Side-chain swaps in a minibinder against an actinomycete response regulatory domain

The target was a response regulatory domain-containing protein from Actinomycetes, with the sequence: MRADRPGWHAWWVTVRCLLVDDNLHFLTAARVLLEREGVAVVGTATAAADALHQAADLRPDVTLVDIGLGDESGFDLARQLAAGSDPAPVIMISTHAQDDYATLLATSPALGFISKITLSARAIHDVLAGGGPAAPPVSEPRGR

The starting design was a helical minibinder of 87 residues: PEDDVSEEELEEQMAVAEKIMKKLKKFAKKLLKKLKKIKNFQKAVKILQKVIDKLTKAVEKSSFSKRVKDRLLFHLNAIFILIVLSL

Computed backbone of the complex, before any changes:
């Protein structure tokens, strides 16, 4: 159930995630892992156009975007998602190290970065919470 | 508190956890070789998921502190992802 302005109940609400990656094996692994850990994977997309449509339709709490999205740029998609009405946070993901993308991440509207190898519900929650030691209990889900 | 064990006990637990992680890495390599023989990708992933679930439950039932359990679970997740990406 999506919350009705329940900032003080945010940690009770399942985070709804849209995954964007052209690697079907990764999408399978990420869905299995994240759903096991209590994150709802509400959609998956392998291309930017589909990701934009699903983001508008599903209104996820967070969208994970692979930096290398086939022959498209995940950073371009992140900018397009952020330009939307009431955009959800975008987290960039990659098999490469964050340092390889430091300049692009610094100029991106993406909220953060998670290595695909270390993906977890905790990693998502930490980025959404700004990496603090405790999740903020008053944070609203998407549409904050 | 999440770390209600002494600093000395925590260091001992971390040393044991490091040994466990080394054994898990060796196990993961052997498991990957066996899973690559399975032609159906979804079936291989389901088998892997069952193995990882059993290991996860064993870690959760252990007497390790929360910090040490979280570190072990982090490595189990990484092993799961790495194996699936290697299939």
């Amino acid at each position: 159930m999506r919350a009705d302005r329940p900032g003080w109940h945010a940690w009770w609400v399942t985070v709804r995630c849209l995954l964007v990656d052209d690697n079907l094996h990764f999408l399978t692994a990420a869905r299995v892992l994240l759903e096991r850990e209590g994150v709802a994977v509400v959609g998956t997309a392998t291309a930017a156009a589909d990701a934009l449509h699903q983001a508008a339709d599903l209104r996820p709490d967070v969208t994970l975007v692979d930096i290398g999205l086939g022959d498209e740029s995940g950073f371009d998609l992140a900018r397009q998602l952020a330009a939307g009405s009431d955009p959800a946070p975008v987290i960039m993901i990659s098999t490469h190290a964050q340092d390889d993308y430091a300049t692009l991440l610094a100029t991106s509207p993406a909220l953060g970065f998670i290595s695909k190898i270390t993906l977890s519900a905790r990693a998502i929650h930490d980025v959404l919470a700004g990496g603090g030691p405790a999740a903020p209990p008053v944070s609203e889900p998407r549409g904050r | 508190p999440e770390d209600d064990v002494s600093e000395e006990e925590l260091e001992e637990q971390m040393a044991v956890a490091e040994k466990i992680m080394k054994k898990l890495k060796k196990f993961a390599k052997k498991l990957l070789k066996k899973l690559k023989k399975i032609k159906n990708f979804q079936k291989a992933v389901k088998i892997l998921q069952k193995v990882i679930d059993k290991l996860t439950k064993a870690v959760e039932k252990s007497s390790f502190s929360k910090r040490v359990k979280d570190r072990l679970l982090f490595h189990l997740n990484a092993i799961f992802i790495l194996i699936v990406l290697s299939l």

The site comprised a largely helical stretch of the target (His25, Phe26, Thr28, Ala29, Val32, Leu33, Arg36 and Glu37), a loop bearing Ile117, Thr118 and Leu119, and the nearby Arg122. The binder met this mixture of hydrophobic and polar side chains with its second and third helices. All structures and changes in binding described here were computed, and none was measured. Each mutant was made from the running best, initially the starting design, and compared with it.

1. Leu85Glu replaced a leucine of the binder's third helix that rested on target Phe26. With this swap, the binder was predicted to grip the target far worse. No reliable bound structure emerged, although trading a hydrophobic contact for a charge beside an aromatic ring may have been costly in this setting.

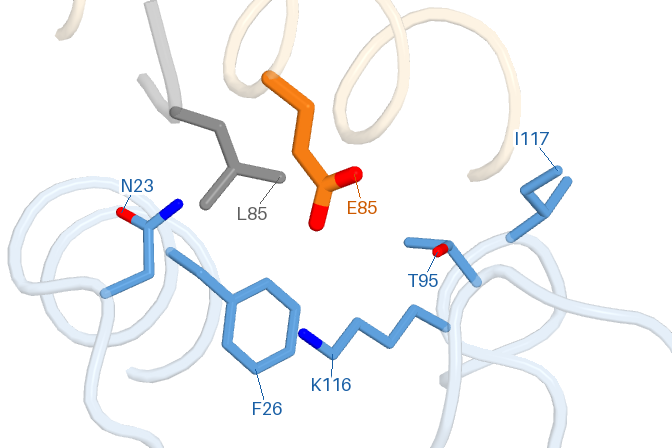
Leu85Glu near target Phe26, Lys116 and Ile117, with the old side chain in gray, the new one in orange and target residues in blue. Only one of the repeated predictions is pictured each time, with dashes for its possible hydrogen bonds; the text follows the consensus of the predictions, so the two can differ.

2. Phe41Ile, Ile52Phe and Asp53Gln in the second helix were combined with Phe74Leu in the third. Phe41 had lain against target His25 and Thr28, and Phe74 against target Thr118, while Ile52 grazed target Arg36 and Asp53 formed a salt bridge with it. Together the swaps greatly weakened predicted binding. The mutant could not be placed with confidence; the loss of aromatic packing was a plausible cause, but no swap could be singled out.

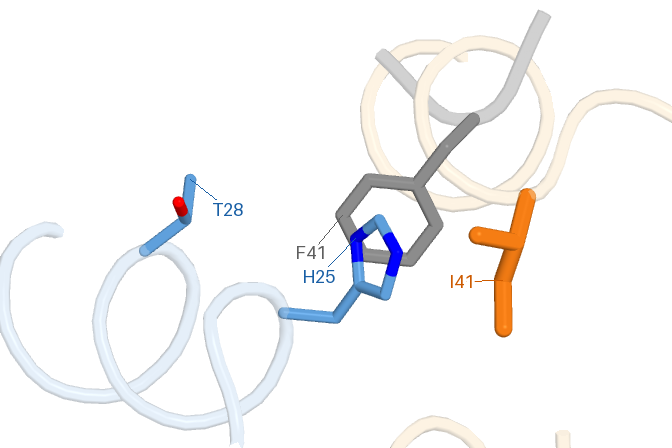
Phe41Ile beside target His25 and Thr28.

3. Val45His, Asp53Ser, Asn77Asp and Ile81Asn again involved both helices. Val45 had touched target Thr28, and Asp53 had paired with target Arg36. Asn77 had met target Leu33 and hydrogen-bonded to target Glu37, while Ile81 sat among target Leu33, Ile117 and Leu119. According to the model, the set likely diminished binding severely. The resulting complex was uncertain, but Asp77 may have repelled target Glu37, and Asn81 probably suited its hydrophobic surroundings poorly.

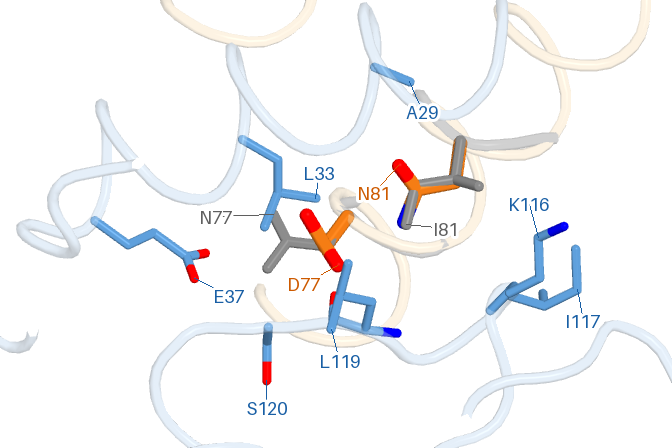
Ile81Asn and Asn77Asp laid onto the earlier design's pose, near target Leu33, Glu37, Ile117 and Leu119.

4. Gln49Asn, Asp53Gln and Thr56Ile, all in the second helix, accompanied Leu85Glu. Gln49 had contacted target Val32, Asp53 target Arg36 and Leu85 target Phe26, whereas Thr56 had no steady partner. The model estimated that the combination diminished binding. It gave no dependable structure, though Leu85Glu, already unfavorable alone, may have contributed.

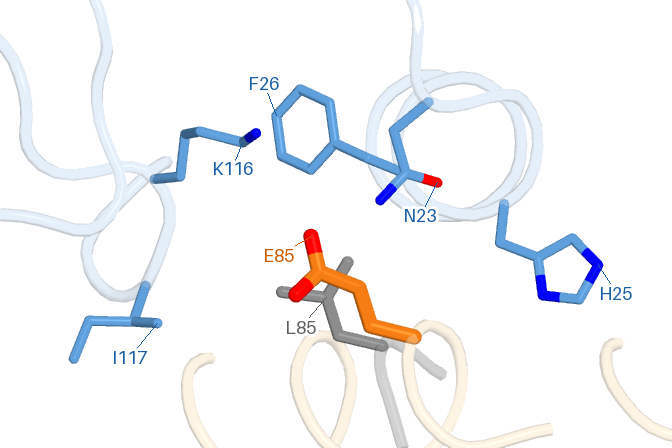
Leu85Glu with target Asn23, His25 and Phe26.

5. Thr56Ile was next made alone, at a position that had no lasting contact with the target. In predicted binding the mutant was improved, and it became the running best. Ile56 now leaned on target Arg36. Arginine has a hydrocarbon stem beneath its charged tip, and the larger, nonpolar isoleucine probably packed against it better than threonine could.

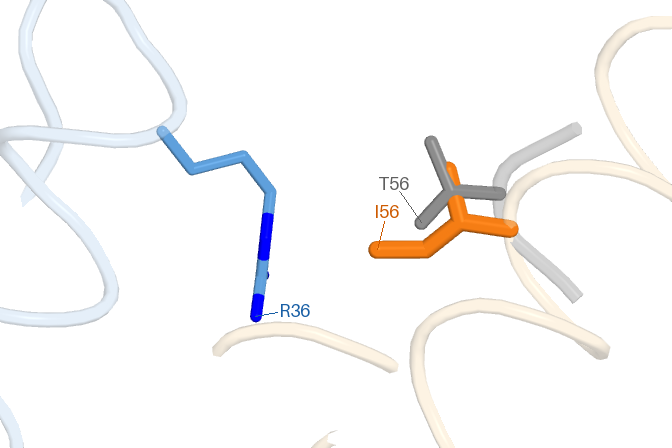
Thr56Ile beside target Arg36.

6. Glu12Ala, Gln49Asn and Phe74Glu changed one residue in each helix. Glu12 had made no steady contact, Gln49 had rested on target Val32, and Phe74 on target Thr118. The mutant probably bound better, by the model's estimate, and all three swaps were carried forward. Asn49 kept the contact with target Val32 and added a hydrogen bond to target Arg36, which lost its salt bridge to binder Asp53. Glu74 only brushed target Thr118, and Ala12 stayed out of the interface. The shorter amide at position 49 may have been better placed for hydrogen bonding, but its contribution was not isolated.

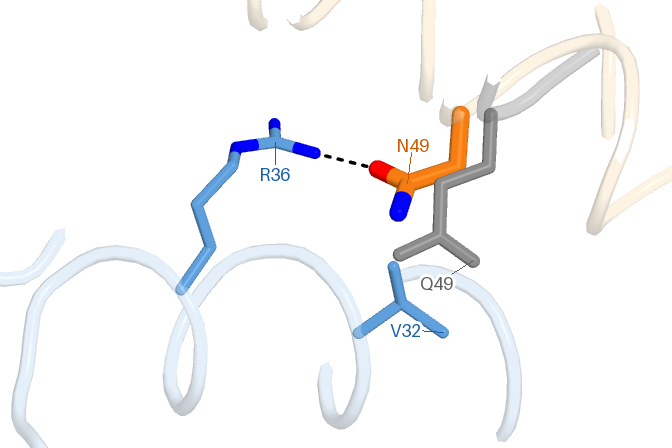
Gln49Asn with target Val32 and Arg36.

7. Leu85Glu was made in the new running best, where the leucine still lay on target Phe26. With it, the modelled binder held the target far less well. Glu85 remained against the ring, but binder Leu82 lost its contact with target Ile117. In this background, the glutamate seemed to loosen the packing of the neighboring helical turn.

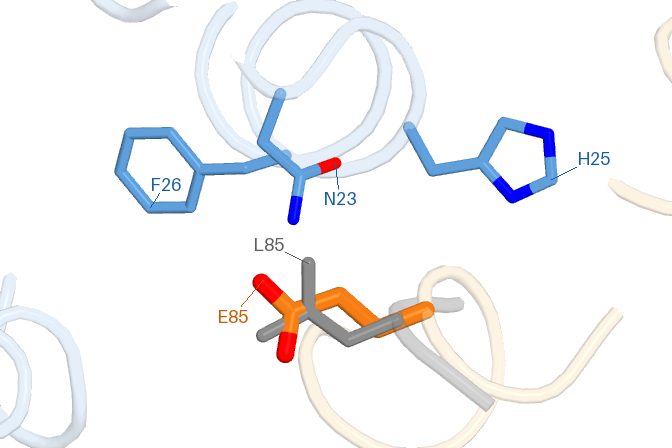
Leu85Glu near target Asn23, His25 and Phe26.

8. Asn49Leu, Ile52Asp, Asn77His and Val84Met were introduced together. Both asparagines had hydrogen-bonded to target Arg36, which Ile52 skimmed, and Asn77 also bonded to target Glu37. Val84, in the third helix, had fitted against target His25 and Ala29. These swaps sharply weakened computed binding. No trustworthy arrangement was found, perhaps because the amide hydrogen bonds were removed while larger side chains entered close-fitting positions.

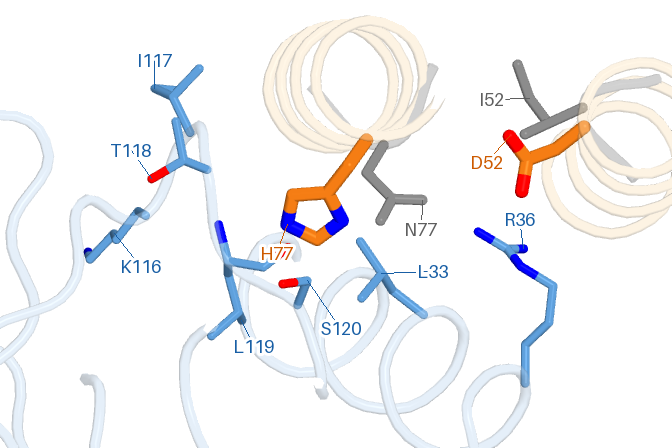
Asn77His and Ile52Asp superimposed on the earlier design's pose, with target Leu33, Arg36 and Leu119.

9. Asp70Glu lengthened an acidic side chain of the third helix that by now only just reached target Arg122. The model suggested that this likely had no appreciable effect on binding, and it was not kept. Glu70 formed a salt bridge with target Arg122, and binder Lys66 no longer sat close to that like charge. Both changes looked favorable, but surface ion pairs often yield little because water competes for them.

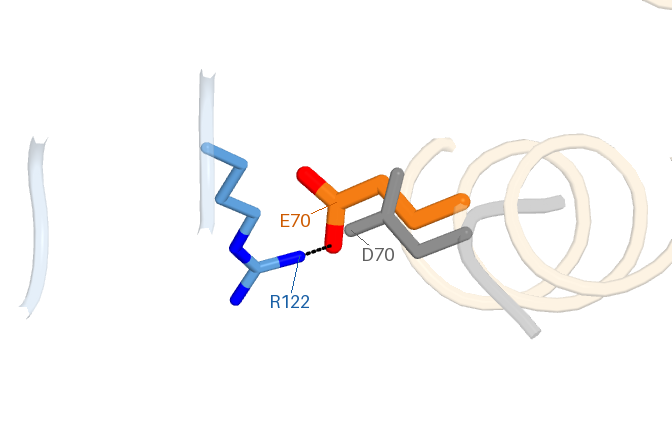
Asp70Glu beside target Arg122.

10. Asp70Val, Phe80Tyr, Val84Trp and Leu85Phe all fell in the third helix. Asp70 had lightly touched target Arg122, and Phe80 had covered target Ala29, Val32 and Leu33. Val84 had met target His25 and Ala29, and Leu85 target Phe26. By the model's estimate, binding was greatly diminished. The binder's placement became uncertain, possibly because three enlarged side chains crowded the target helix.

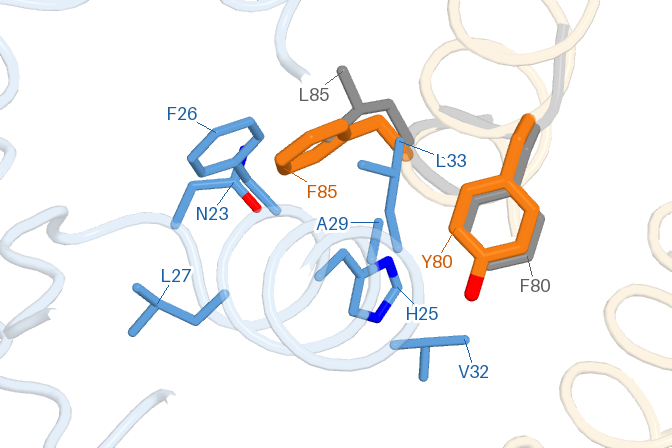
Phe80Tyr and Leu85Phe laid onto the earlier design's pose, facing target Phe26, Ala29, Val32 and Leu33.

11. Leu87Tyr altered the binder's last residue, which lay beyond the third helix and made glancing contact with target His25. In terms of predicted binding the mutant was essentially unchanged, and the leucine was retained. Tyr87 did settle against target His25, but a contact made by a presumably mobile chain end may have been worth little.

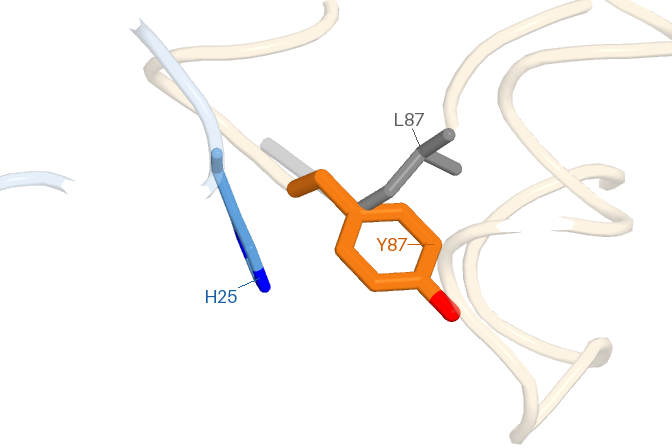
Leu87Tyr beside target His25.

12. Phe41Lys, Asn49Asp and Ile56Asp placed charges along the second helix, and Leu82Ala shortened a side chain in the third. Phe41 had touched target His25 and Thr28, Asn49 target Val32 and Arg36, Ile56 target Arg36, and Leu82 target Ile117. The mutant was expected to bind far worse. Its contacts could not be assigned reliably, but lost hydrophobic packing probably outweighed any attraction between the new aspartates and target Arg36.

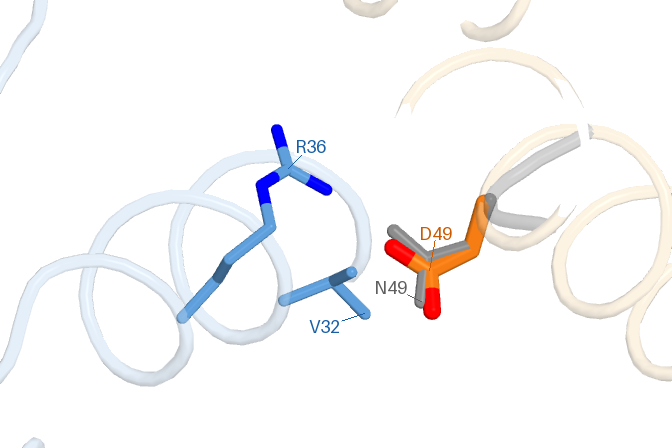
Asn49Asp superimposed on the earlier design's pose, near target Val32 and Arg36.

13. Gln42Arg in the second helix was joined by Asp70Ala and Leu85Phe. Gln42 and Asp70 had only grazed target Thr28 and Arg122, respectively, while Leu85 lay against target Phe26. On the model's account, the swaps likely reduced binding by a wide margin. Arg42 found no steady partner, Ala70 still brushed target Arg122, and binder Lys66 was no longer near that arginine. Phe85 reached both target Phe26 and Thr95. These contacts did not explain so large a loss.

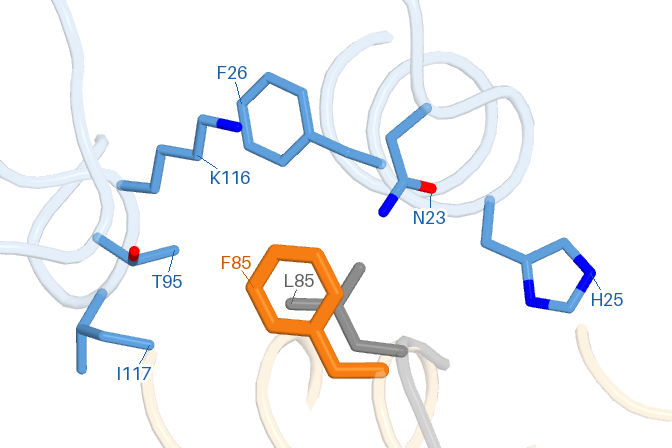
Leu85Phe among target His25, Phe26, Thr95 and Ile117.

14. Asn77Ile replaced the amide that lay on target Leu33 and hydrogen-bonded to target Arg36 and Glu37. The model estimated that this single swap cut binding severely, and it offered no credible complex. An isoleucine side chain cannot form hydrogen bonds, so the two charged target residues were probably left without a well-fitted polar partner. The poor predictions for mutants containing Asp77 or His77 were consistent with a specific need for asparagine.

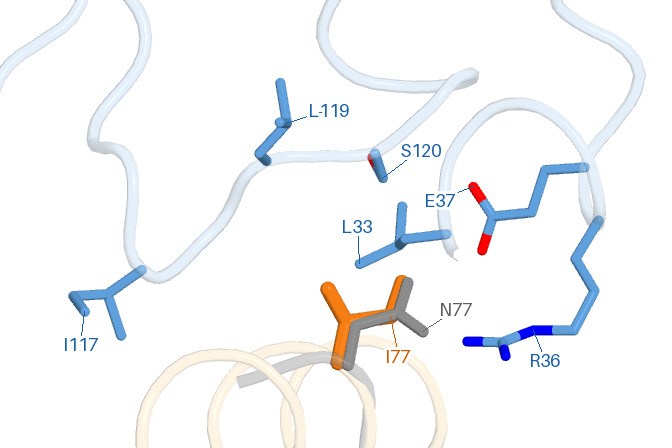
Asn77Ile laid onto the earlier design's pose, with target Leu33, Arg36 and Glu37.

15. Ile81Val trimmed a third-helix side chain that, in the running best, touched target Phe26 and Leu33. Computed binding was about unchanged, and the swap was not adopted. Val81 kept the contact with target Phe26 but not with Leu33, suggesting that a slightly smaller branched hydrophobic residue sufficed here.

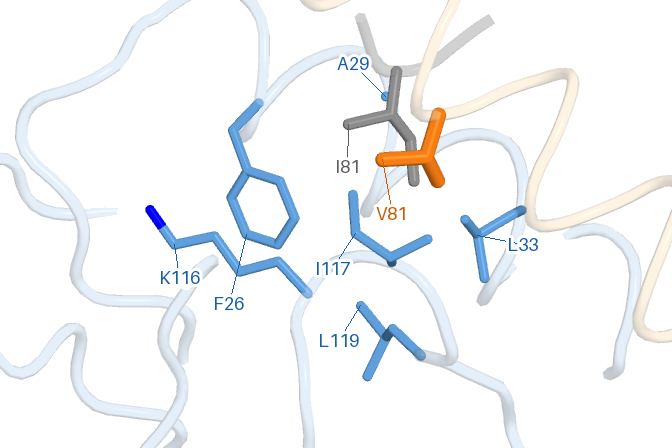
Ile81Val among target Phe26, Ala29, Leu33 and Ile117.

16. Leu48Ala in the second helix was combined with Lys66Ser, Asp70Glu and Leu85Glu in the third. Leu48 had no steady target contact, Lys66 lay near the like charge of target Arg122, Asp70 skimmed that arginine, and Leu85 rested on target Phe26. The mutant probably bound better, as modelled, and became the running best with all four swaps. Glu70 formed a salt bridge with target Arg122, while Ala48 and Ser66 made no stable contact. Glu85 stayed on target Phe26, and binder Leu82 again parted from target Ile117. Better charge matching near target Arg122 may have helped, yet Asp70Glu alone had been neutral and Leu85Glu alone strongly unfavorable. The gain therefore seemed to depend on Ala48, Ser66 or the combination, in a way the contacts did not resolve.

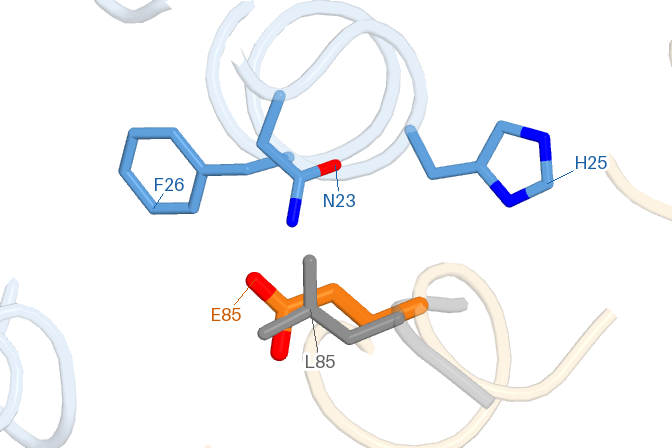
Leu85Glu alongside target Asn23, His25 and Phe26.

17. Arg67Lys exchanged one basic residue for another at a third-helix position with no persistent target contact. With this swap, the binder was predicted to grip the target about as well as before, and the arginine stayed. Lys67 also lacked a partner, so conserving the charge outside the interface presumably disturbed little.

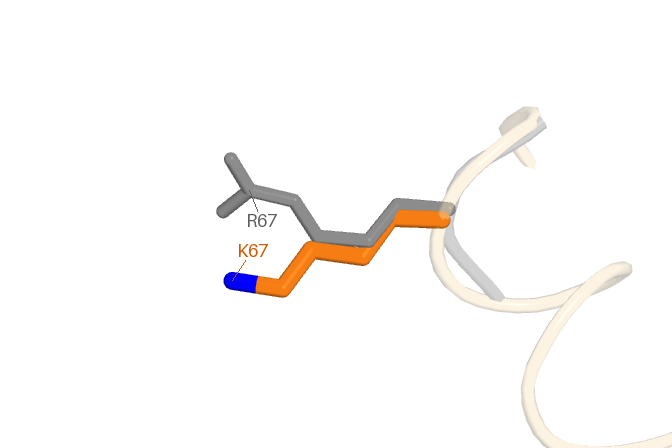
Arg67Lys with the old binder laid onto the new pose, and no target residue close enough to be drawn.

18. Ala78Gly, Phe80Tyr, Glu85Ser and Leu87Glu clustered toward the binder's C-terminus. Ala78 had contacted target Ile117, Phe80 target Ala29 and Val32, and Glu85 target Phe26, while Leu87 just reached target His25. The swaps greatly weakened predicted binding and were not kept. No convincing bound structure remained. Glycine may have destabilized the helix, and the hydroxyl of Tyr80 may have suited a nonpolar patch poorly, but neither was tested alone.

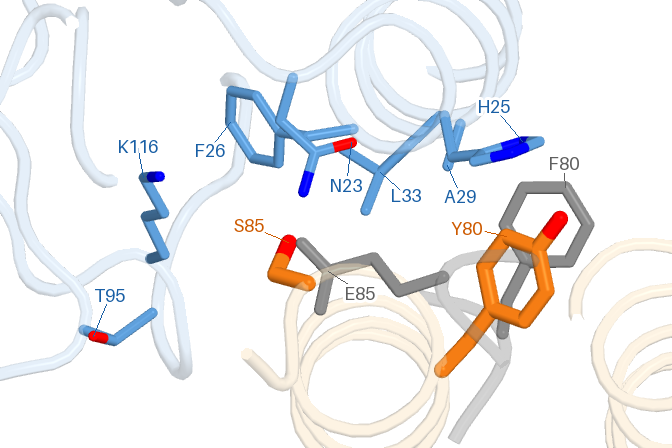
Phe80Tyr and Glu85Ser near target His25, Phe26, Ala29 and Leu33.

The best design overall was mutant 16, which carried Glu12Ala, Leu48Ala, Gln49Asn, Thr56Ile, Lys66Ser, Asp70Glu, Phe74Glu and Leu85Glu. It had a confidently modelled interface and was predicted to bind far better than the starting design. Its sequence was: PEDDVSEEELEAQMAVAEKIMKKLKKFAKKLLKKLKKIKNFQKAVKIANKVIDKLIKAVEKSSFSSRVKERLLEHLNAIFILIVESL

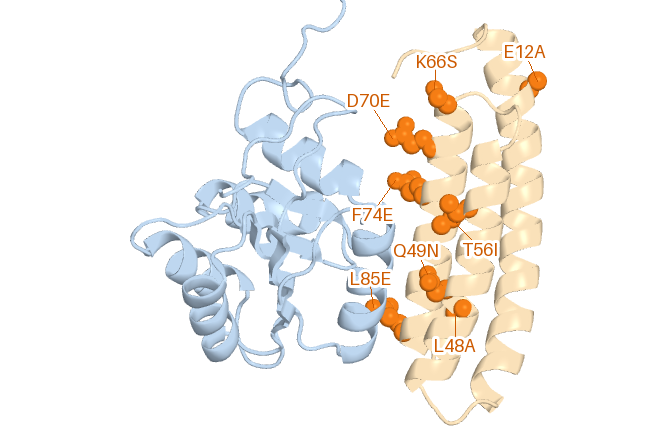
The whole final complex, with the target in pale blue, the binder in pale orange and side chains that differ from the start as orange spheres.

Taken together, the predictions favored a binder that laid closely fitted hydrophobic side chains along the target surface from His25 to Leu33. In the final design, binder Phe41 and Val45 covered target Thr28, Phe80 met target Ala29 and Val32, and Ile81 spanned target Phe26 and Leu33. Binder Val84 sat against target His25 and Ala29, with a backbone hydrogen bond to the histidine, and the small Ala78 touched target Ile117. Valine served about as well as isoleucine at binder position 81.

Around target Arg36 and Glu37, the predictions favored short neutral amides with nonpolar support. Single swaps supported asparagine at binder position 77 and isoleucine at 56, whereas Asn49 succeeded only as part of a group. Near target Arg122, the best design had glutamate at binder position 70 and no positive charge at 66, although that salt bridge alone, like extra packing at position 87, brought no predicted gain.

The predictions argued against replacing binder Asn77 and, on the evidence of combined swaps, against enlarging Phe80 and Val84 or making Phe41, Ile56 and Ile81 polar. Binder position 85 depended on context: leucine was strongly preferred whenever glutamate was introduced alone, and glutamate was accepted only in the company of Ala48, Ser66 and Glu70.